# Shaping a nanobody against a glutaredoxin domain protein

The target is a glutaredoxin domain-containing protein from Mobiluncus mulieris. Its site combines an arginine-bearing helix with neighbouring strands and loops.

Target sequence: MQTNCRIKIFTLENCVQCEASRNYMTRHGISFEEHDAARYARRWQALGIKRAPIVEICGPQGQTIDMWTGFQPSRMSQYQPNNTTTLAPAVLAVSENLSM

Starting nanobody: QLQLVESGGGLVQPGGSLRLSCAASGFKIKEYLMAWVRQPHGKGLEYIATISFYGGATWYSDSVKGRFTISRDNAKNTLYLQMNSLKPEDTAMYYCAKTNLGEGDEPEILYKGQGTQVTVSS

Co-folded model of the target and the binder:
Amino acid sequence: MQTNCRIKIFTLENCVQCEASRNYMTRHGISFEEHDAARYARRWQALGIKRAPIVEICGPQGQTIDMWTGFQPSRMSQYQPNNTTTLAPAVLAVSENLSM
Amino acid sequence: QLQLVESGGGLVQPGGSLRLSCAASGFKIKEYLMAWVRQPHGKGLEYIATISFYGGATWYSDSVKGRFTISRDNAKNTLYLQMNSLKPEDTAMYYCAKTNLGEGDEPEILYKGQGTQVTVSS
Repeated sequence: MQTNCRIKIFTLENCVQCEASRNYMTRHGISFEEHDAARYARRWQALGIKRAPIVEICGPQGQTIDMWTGFQPSRMSQYQPNNTTTLAPAVLAVSENLSM
Repeated sequence: QLQLVESGGGLVQPGGSLRLSCAASGFKIKEYLMAWVRQPHGKGLEYIATISFYGGATWYSDSVKGRFTISRDNAKNTLYLQMNSLKPEDTAMYYCAKTNLGEGDEPEILYKGQGTQVTVSS
């Protein structure tokens, strides 16, 4: 994946998977913007999203090219600074169940 | 030059199934957050399903969760919606949409197709 992608993470207070996601990205040198998920409640409601964190991958033109919820280190690892490999098309996400 | 062409709609009895397809041209669906949205007659648009870049992270509205499945084939540049256990309240025009989360409090539809009508009636 390209190393110039913008990564946004939308978090809540007292959120174990938000802390895990933040710590993973910090530890592995992955740059991200953090936003308060509560400020975007209408967006999550419109999309049926009920779990935090929400991670958005923004492409070079500002488009949303990927989005997931929860702590998913296998997906985050694809955006490490030294990872130049294109993502495999058949990767299946394994979601973790967390309540906000 | 962008085009999204929905197909597979029709008349179906309650409890039936339909599979919608959306052929995309002029852009690569793998580069965008793709969605199915619907519009019941005289009502606003409703997001019903979205799918991430990898096809594994999906989100569904509560009204369709467990009954509908969104999927895509990036090699064919095609998005799908499998609709099972259809109900009269699912009657609507269904649109395939190229979307973005945007910068505001609501998601953004960048482009949608002409739609395909789904009618669920006895």

The target's helix contributes residues from Arg39 to Leu47, and its Gly62–Thr64 loop leads into the Ile65–Thr69 strand. Numbering is sequential along each chain, not by antibody convention. Every structure and binding effect here is computed rather than measured. Each variant is made from the parent, the best design so far, and all substitutions are in the binder.

## 1. Leu33Gly + Pro107Glu

Neither Leu33 nor Pro107 steadily touches the target. What happens to predicted affinity with Leu33Gly + Pro107Glu?

It falls, and no reliable binding arrangement emerges. Contacts do not explain this, though either substitution might loosen the binder's backbone.

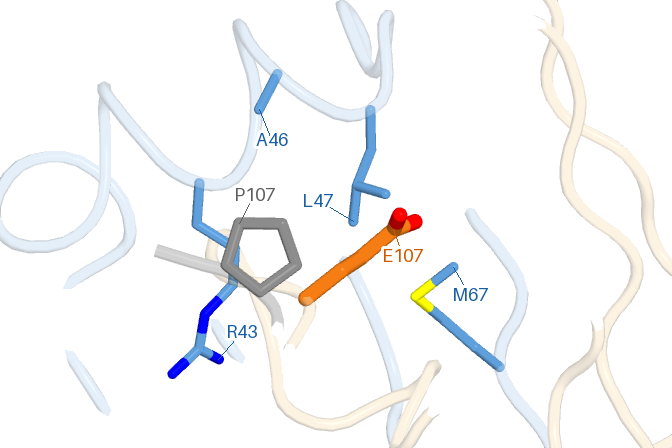
Pro107Glu near target Arg43, Ala46 and Leu47, with the old side chain gray, the new one orange and target residues blue. Only one of the repeated predictions is pictured each time, with dashes for its possible hydrogen bonds; the discussion ignores those that don't recur across predictions.

## 2. Trp59Val

Trp59 has no consistent target partner. What effect does Trp59Val have?

Computed affinity decreases, and the binder's placement becomes uncertain. No lost contact accounts for this, but the large ring may support the binding surface.

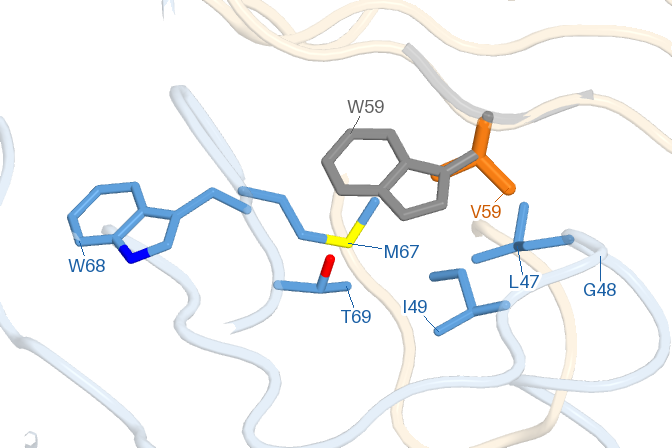
Trp59Val near target Ile49, Met67 and Trp68.

## 3. Glu103Leu

Glu103, in the binder's CDR3 loop, forms a salt bridge with target Lys8. How does Glu103Leu change affinity?

It is predicted to lower it, leaving no dependable model of the complex. Leucine cannot pair with lysine's charge, which is the likely cost.

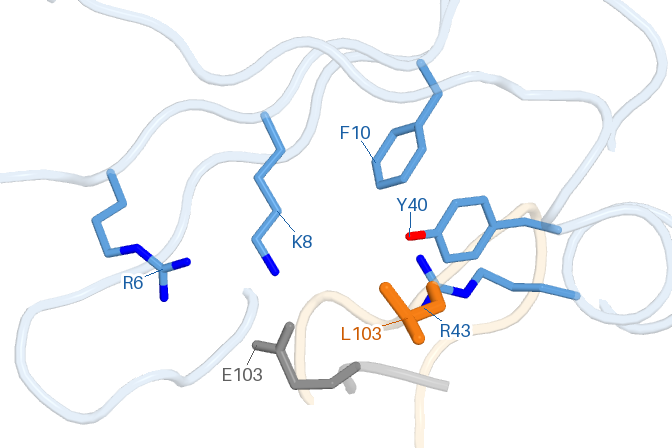
Glu103Leu near target Lys8, Phe10 and Arg43.

## 4. Glu31Asp + Phe53Ala

Glu31 grazes target Thr64, while Phe53 makes no lasting contact. Is Glu31Asp + Phe53Ala good or bad for binding?

Very good, by prediction, and this becomes the parent. Ala53 rests against target Asp66 and hydrogen-bonds to it through its own backbone, while Asp31 brushes Thr64 and Ile65. Binder Leu101 gains packing against target Trp44, and binder Asn100 loses its bond to Gly62. Removing the ring may let the binder approach the strand, though this variant cannot separate the substitutions.

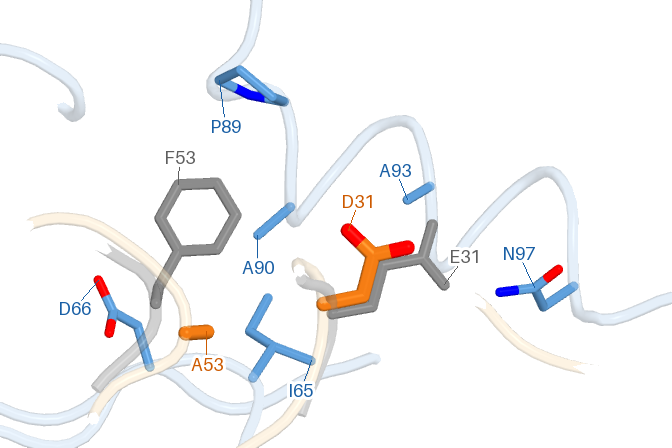
Glu31Asp + Phe53Ala with target Ile65 and Asp66.

## 5. Leu101His

Leu101 nestles among target Arg43, Trp44, Glu56 and Met67, its backbone bonding to Arg43 and Thr64. How does binding fare with Leu101His?

Modelled binding is severely impaired, with no settled placement. A polar ring probably suits this niche between helix and strand less well than hydrophobic leucine.

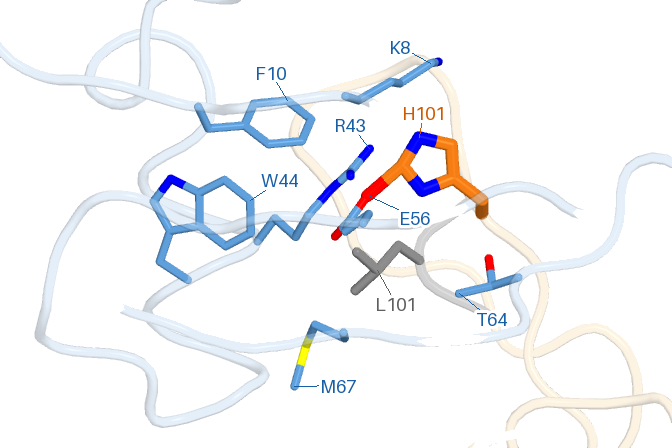
Leu101His among target Arg43, Trp44, Glu56 and Met67.

## 6. Asn100Leu + Asp105Ile

Asn100 touches target Gln63 and hydrogen-bonds to Thr64. Asp105 lies against target Tyr40 and Arg42, bonding to the backbones of Arg42 and Arg43. Where does Asn100Leu + Asp105Ile take predicted affinity?

It falls sharply, and the interface is unresolved. Neither new side chain can hydrogen-bond, so either could be responsible.

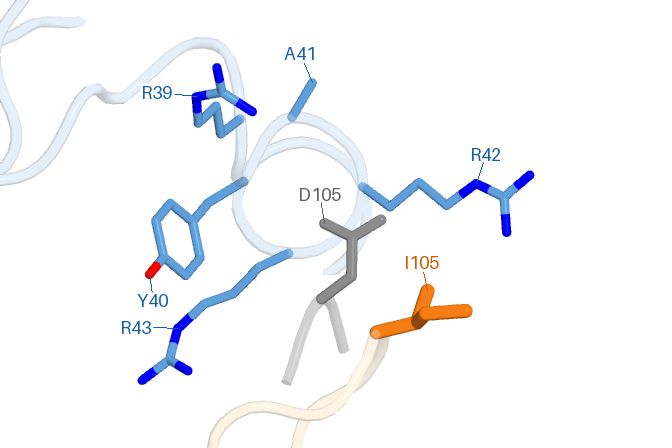
Asp105Ile beside target Tyr40, Arg42 and Arg43.

## 7. Asp31Glu + Tyr32Met

Asp31 and Tyr32, in CDR1, both skim target Thr64 and Ile65. What is the effect of Asp31Glu + Tyr32Met?

Predicted affinity increases, and both substitutions carry forward. The restored Glu31 just reaches target Ile65, Met32 grazes Thr64, and binder Asp105 stops packing against Tyr40. These contacts offer no clear explanation.

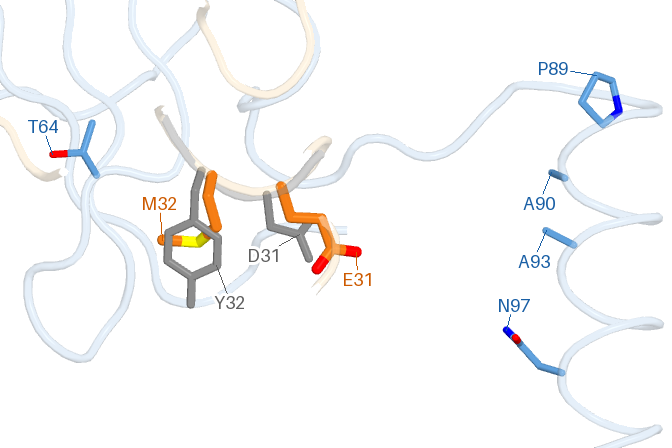
Asp31Glu + Tyr32Met near target Thr64.

## 8. Asn100Tyr

Asn100 leans on target Gln63 and bonds to the Thr64 backbone. How does Asn100Tyr alter affinity?

It is expected to lower it greatly. Tyr100 lies against target Gly62 without that bond, and packing shifts elsewhere, with binder Leu101 losing target Trp44. The ring is probably too long to replace asparagine's close polar contact.

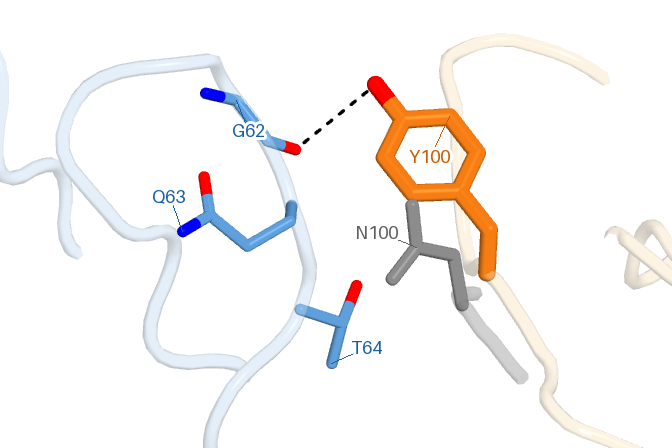
Asn100Tyr beside target Gly62, Gln63 and Thr64.

## 9. Glu31Lys + Gly55Gln

Glu31 brushes target Ile65, and the Gly55 backbone bonds to target Arg75. Is Glu31Lys + Gly55Gln good or bad for binding?

Very bad, in the prediction, with no trustworthy complex. Glutamine may distort the CDR2 backbone facing Arg75, but the charge reversal could also matter.

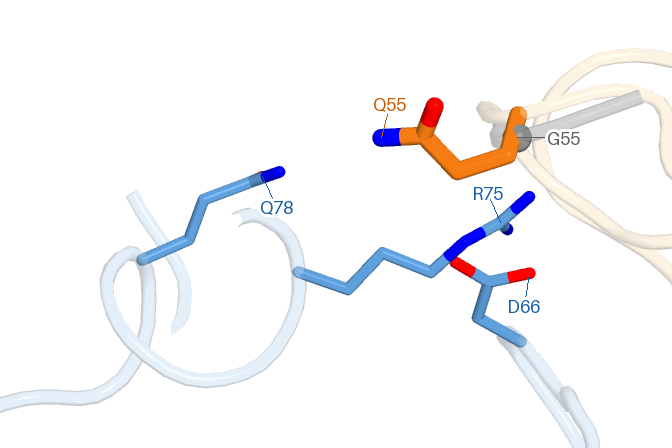
Gly55Gln near target Asp66, Arg75 and Gln78.

## 10. Ala53Gly

Ala53 meets target Asp66 through packing and a backbone hydrogen bond. What is the binding outcome of Ala53Gly?

Predicted binding improves greatly, giving a new parent. Gly53 itself only skims target Ile65 and Asp66. However, binder Ser52 now bonds to Asp66, Leu33 pairs backbones with target Thr64, and Met32 settles against target Gln63. Glycine's small size and flexibility probably let these neighbours fit more closely.

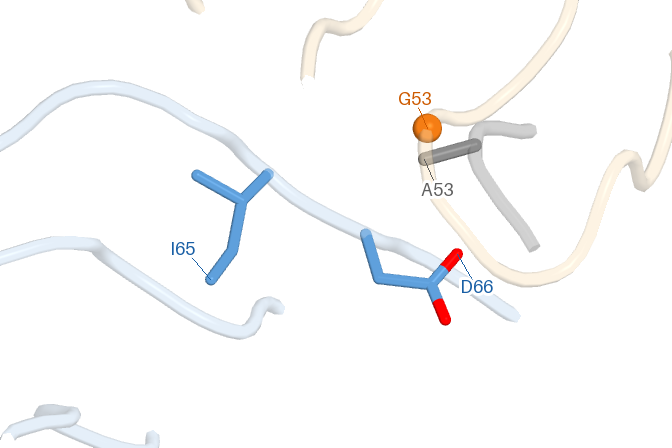
Ala53Gly beside target Ile65 and Asp66.

## 11. Asn100Ser

Asn100 still touches target Gln63 and bonds to the Thr64 backbone. What happens to predicted affinity with Asn100Ser?

It holds about steady, and the parent stays. Ser100 bonds to both the backbone and side chain of target Thr64, suggesting that another small polar residue can serve here.

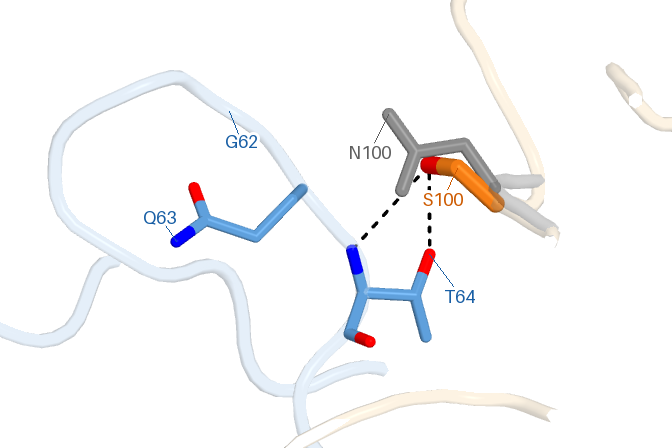
Asn100Ser beside target Gln63 and Thr64.

## 12. Leu33Phe + Asp105Tyr

Leu33 packs and pairs backbones with target Thr64. Asp105 rests on target Arg42 and pairs backbones with Arg43. What effect does Leu33Phe + Asp105Tyr have?

Computed affinity decreases steeply, and the binder cannot be reliably placed. Either ring might crowd a spot where the backbones must meet.

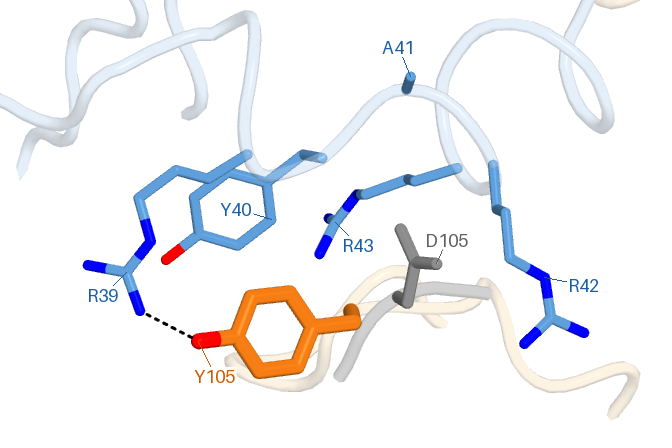
Asp105Tyr beside target Arg42 and Arg43.

## 13. Lys30Trp + Ser52Ile

Lys30 grazes target Ile65, while Ser52 bonds to target Asp66 and the Met67 backbone. How does Lys30Trp + Ser52Ile change affinity?

It is predicted to lower it. Trp30 finds no steady partner, and Ile52 lies along target Thr64 to Met67 without serine's bonds. Binder Leu33 and Tyr54 lose their backbone pairing with the target, suggesting that added bulk disturbs the alignment.

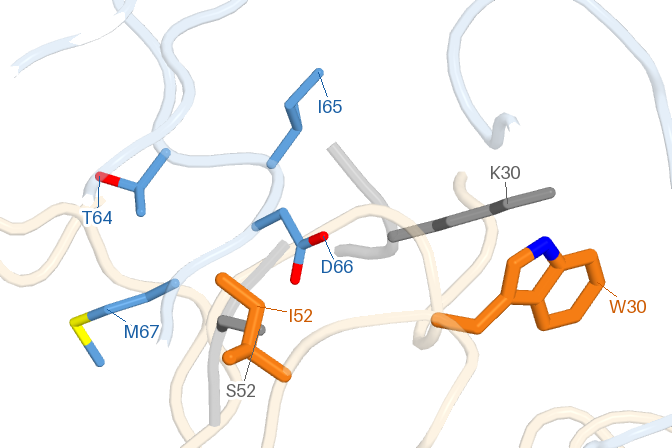
Lys30Trp + Ser52Ile with target Thr64 to Met67.

## 14. Gly53Ala + Asp105Gly

Gly53 lightly touches target Ile65 and Asp66, and Asp105 engages target Arg42 and Arg43. Is Gly53Ala + Asp105Gly good or bad for binding?

Very bad, as computed, with no clear docking position. Alanine already fares worse than glycine at 53, so the cost of losing Asp105 remains unknown.

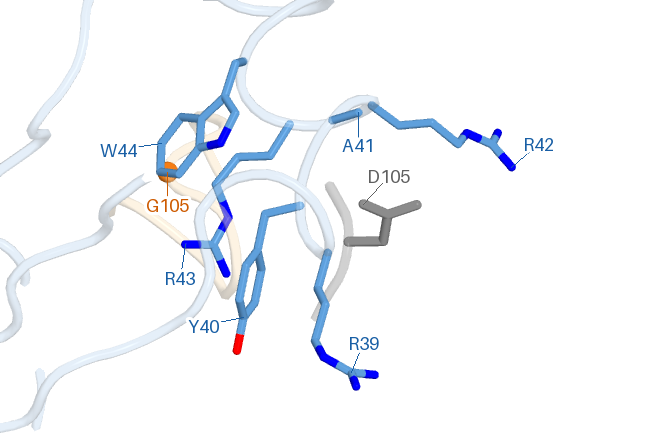
Asp105Gly beside target Arg39 to Trp44.

## 15. Leu33Val + Glu106Ile

Leu33 pairs backbones with target Thr64, and Glu106 forms a salt bridge with target Arg42. How does binding fare with Leu33Val + Glu106Ile?

Modelled binding is impaired. Val33 touches target Thr64 and Met67, and Ile106 touches Arg42, but both polar links vanish. Binder Asp105 and Pro107 also lose some helix contact. Hydrophobic packing apparently does not make up the loss.

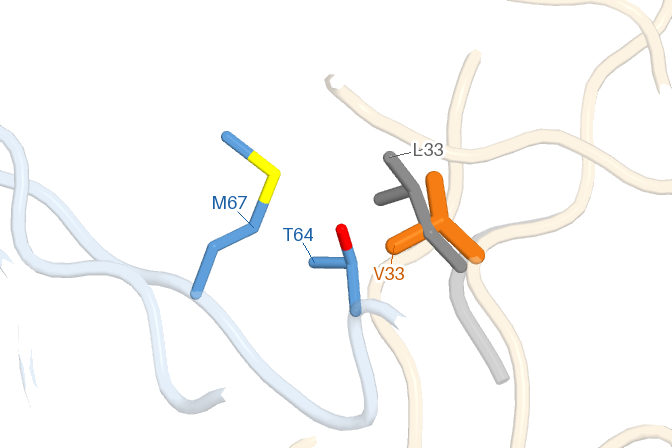
Leu33Val near target Thr64 and Met67.

## 16. Leu101Tyr + Pro107Thr

Leu101 fills its niche by target Trp44, and Pro107 now lies against target Arg43, Ala46 and Leu47. Where does Leu101Tyr + Pro107Thr take predicted affinity?

It falls a long way, leaving the interface undefined. Tyrosine may overfill the niche, or losing proline may slacken CDR3.

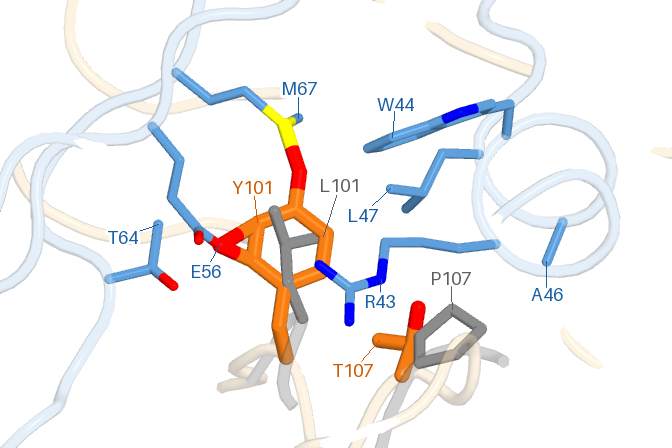
Leu101Tyr + Pro107Thr with target Arg43, Trp44, Leu47 and Met67.

## 17. Ser52Tyr + Ala57Ser

Ser52 bonds to target Asp66 and Met67, while Ala57 just reaches Met67. What is the effect of Ser52Tyr + Ala57Ser?

Predicted affinity decreases greatly, despite new bonds from Ser57 to target Arg75 and from binder Asn100 to the target loop. Tyr52 keeps only packing against Met67, and binder Leu33 and Tyr54 again lose backbone pairing. The resemblance to the isoleucine variant suggests that position 52 has little room.

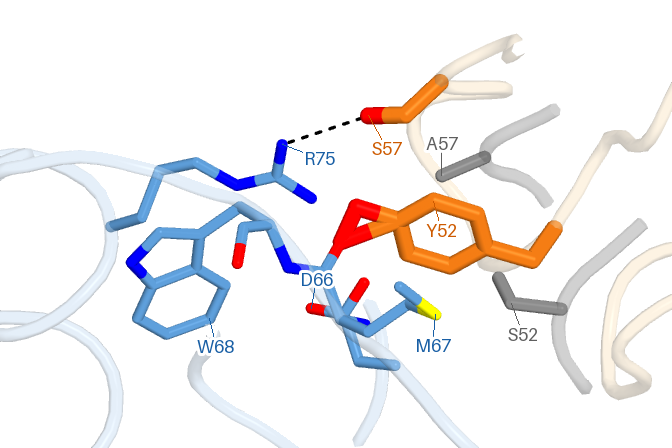
Ser52Tyr + Ala57Ser with target Asp66, Met67 and Arg75.

## 18. Gly53Phe

Gly53 skims target Ile65 and Asp66. How does Gly53Phe change affinity?

It is expected to lower it sharply, with no convincing bound arrangement. This isolates the original phenylalanine and supports the inference that bulk here obstructs the approach to the strand.

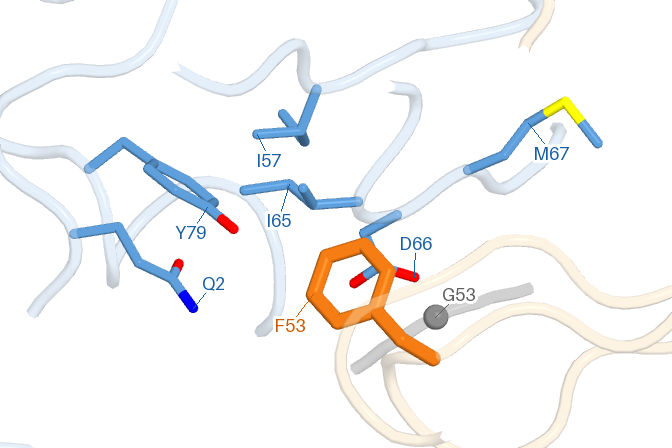
Gly53Phe near target Ile65, Asp66 and Met67.

## What does this target want from a binder?

The best design is variant 10, predicted to bind far better than the start. Its net substitutions are Tyr32Met + Phe53Gly.

Final sequence: QLQLVESGGGLVQPGGSLRLSCAASGFKIKEMLMAWVRQPHGKGLEYIATISGYGGATWYSDSVKGRFTISRDNAKNTLYLQMNSLKPEDTAMYYCAKTNLGEGDEPEILYKGQGTQVTVSS

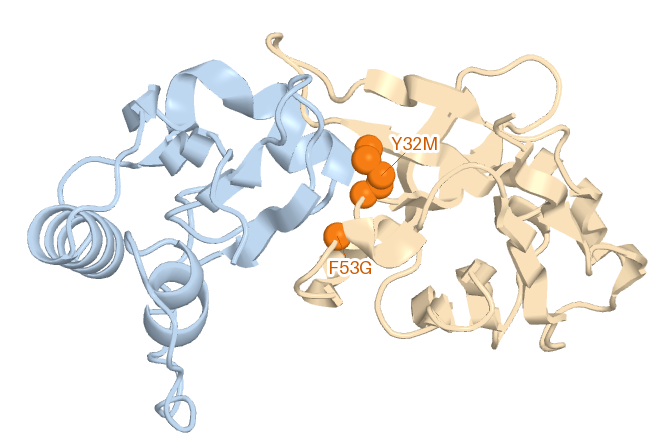
The final complex, with the target pale blue, the binder pale orange and side chains that differ from the start as orange spheres.

Along the target's loop and strand, the predictions favor close backbone pairing through binder Leu33 and Tyr54. Glycine at 53 has the clearest support. Small polar side chains suit position 100, where asparagine or serine serves, and probably position 52. Gly55 offers its backbone to target Arg75.

Around the helix, they favor hydrophobic Leu101 in its niche, Pro107 against the helix surface, and binder Gly102, Gly104 and Asp105 making backbone bonds to target Arg43. Acidic Glu103 and Glu106 meet target Lys8 and Arg42, although only Glu103 is tested alone. Aromatic Trp59 is also worth keeping, and in the final model it covers target Ile49 and Met67 to Thr69.

The predictions disfavor rings at 53, 100 and 101 and, less certainly, bulk at 52. Variants that trade salt bridges or hydrogen bonds for hydrophobic side chains consistently have lower predicted affinity.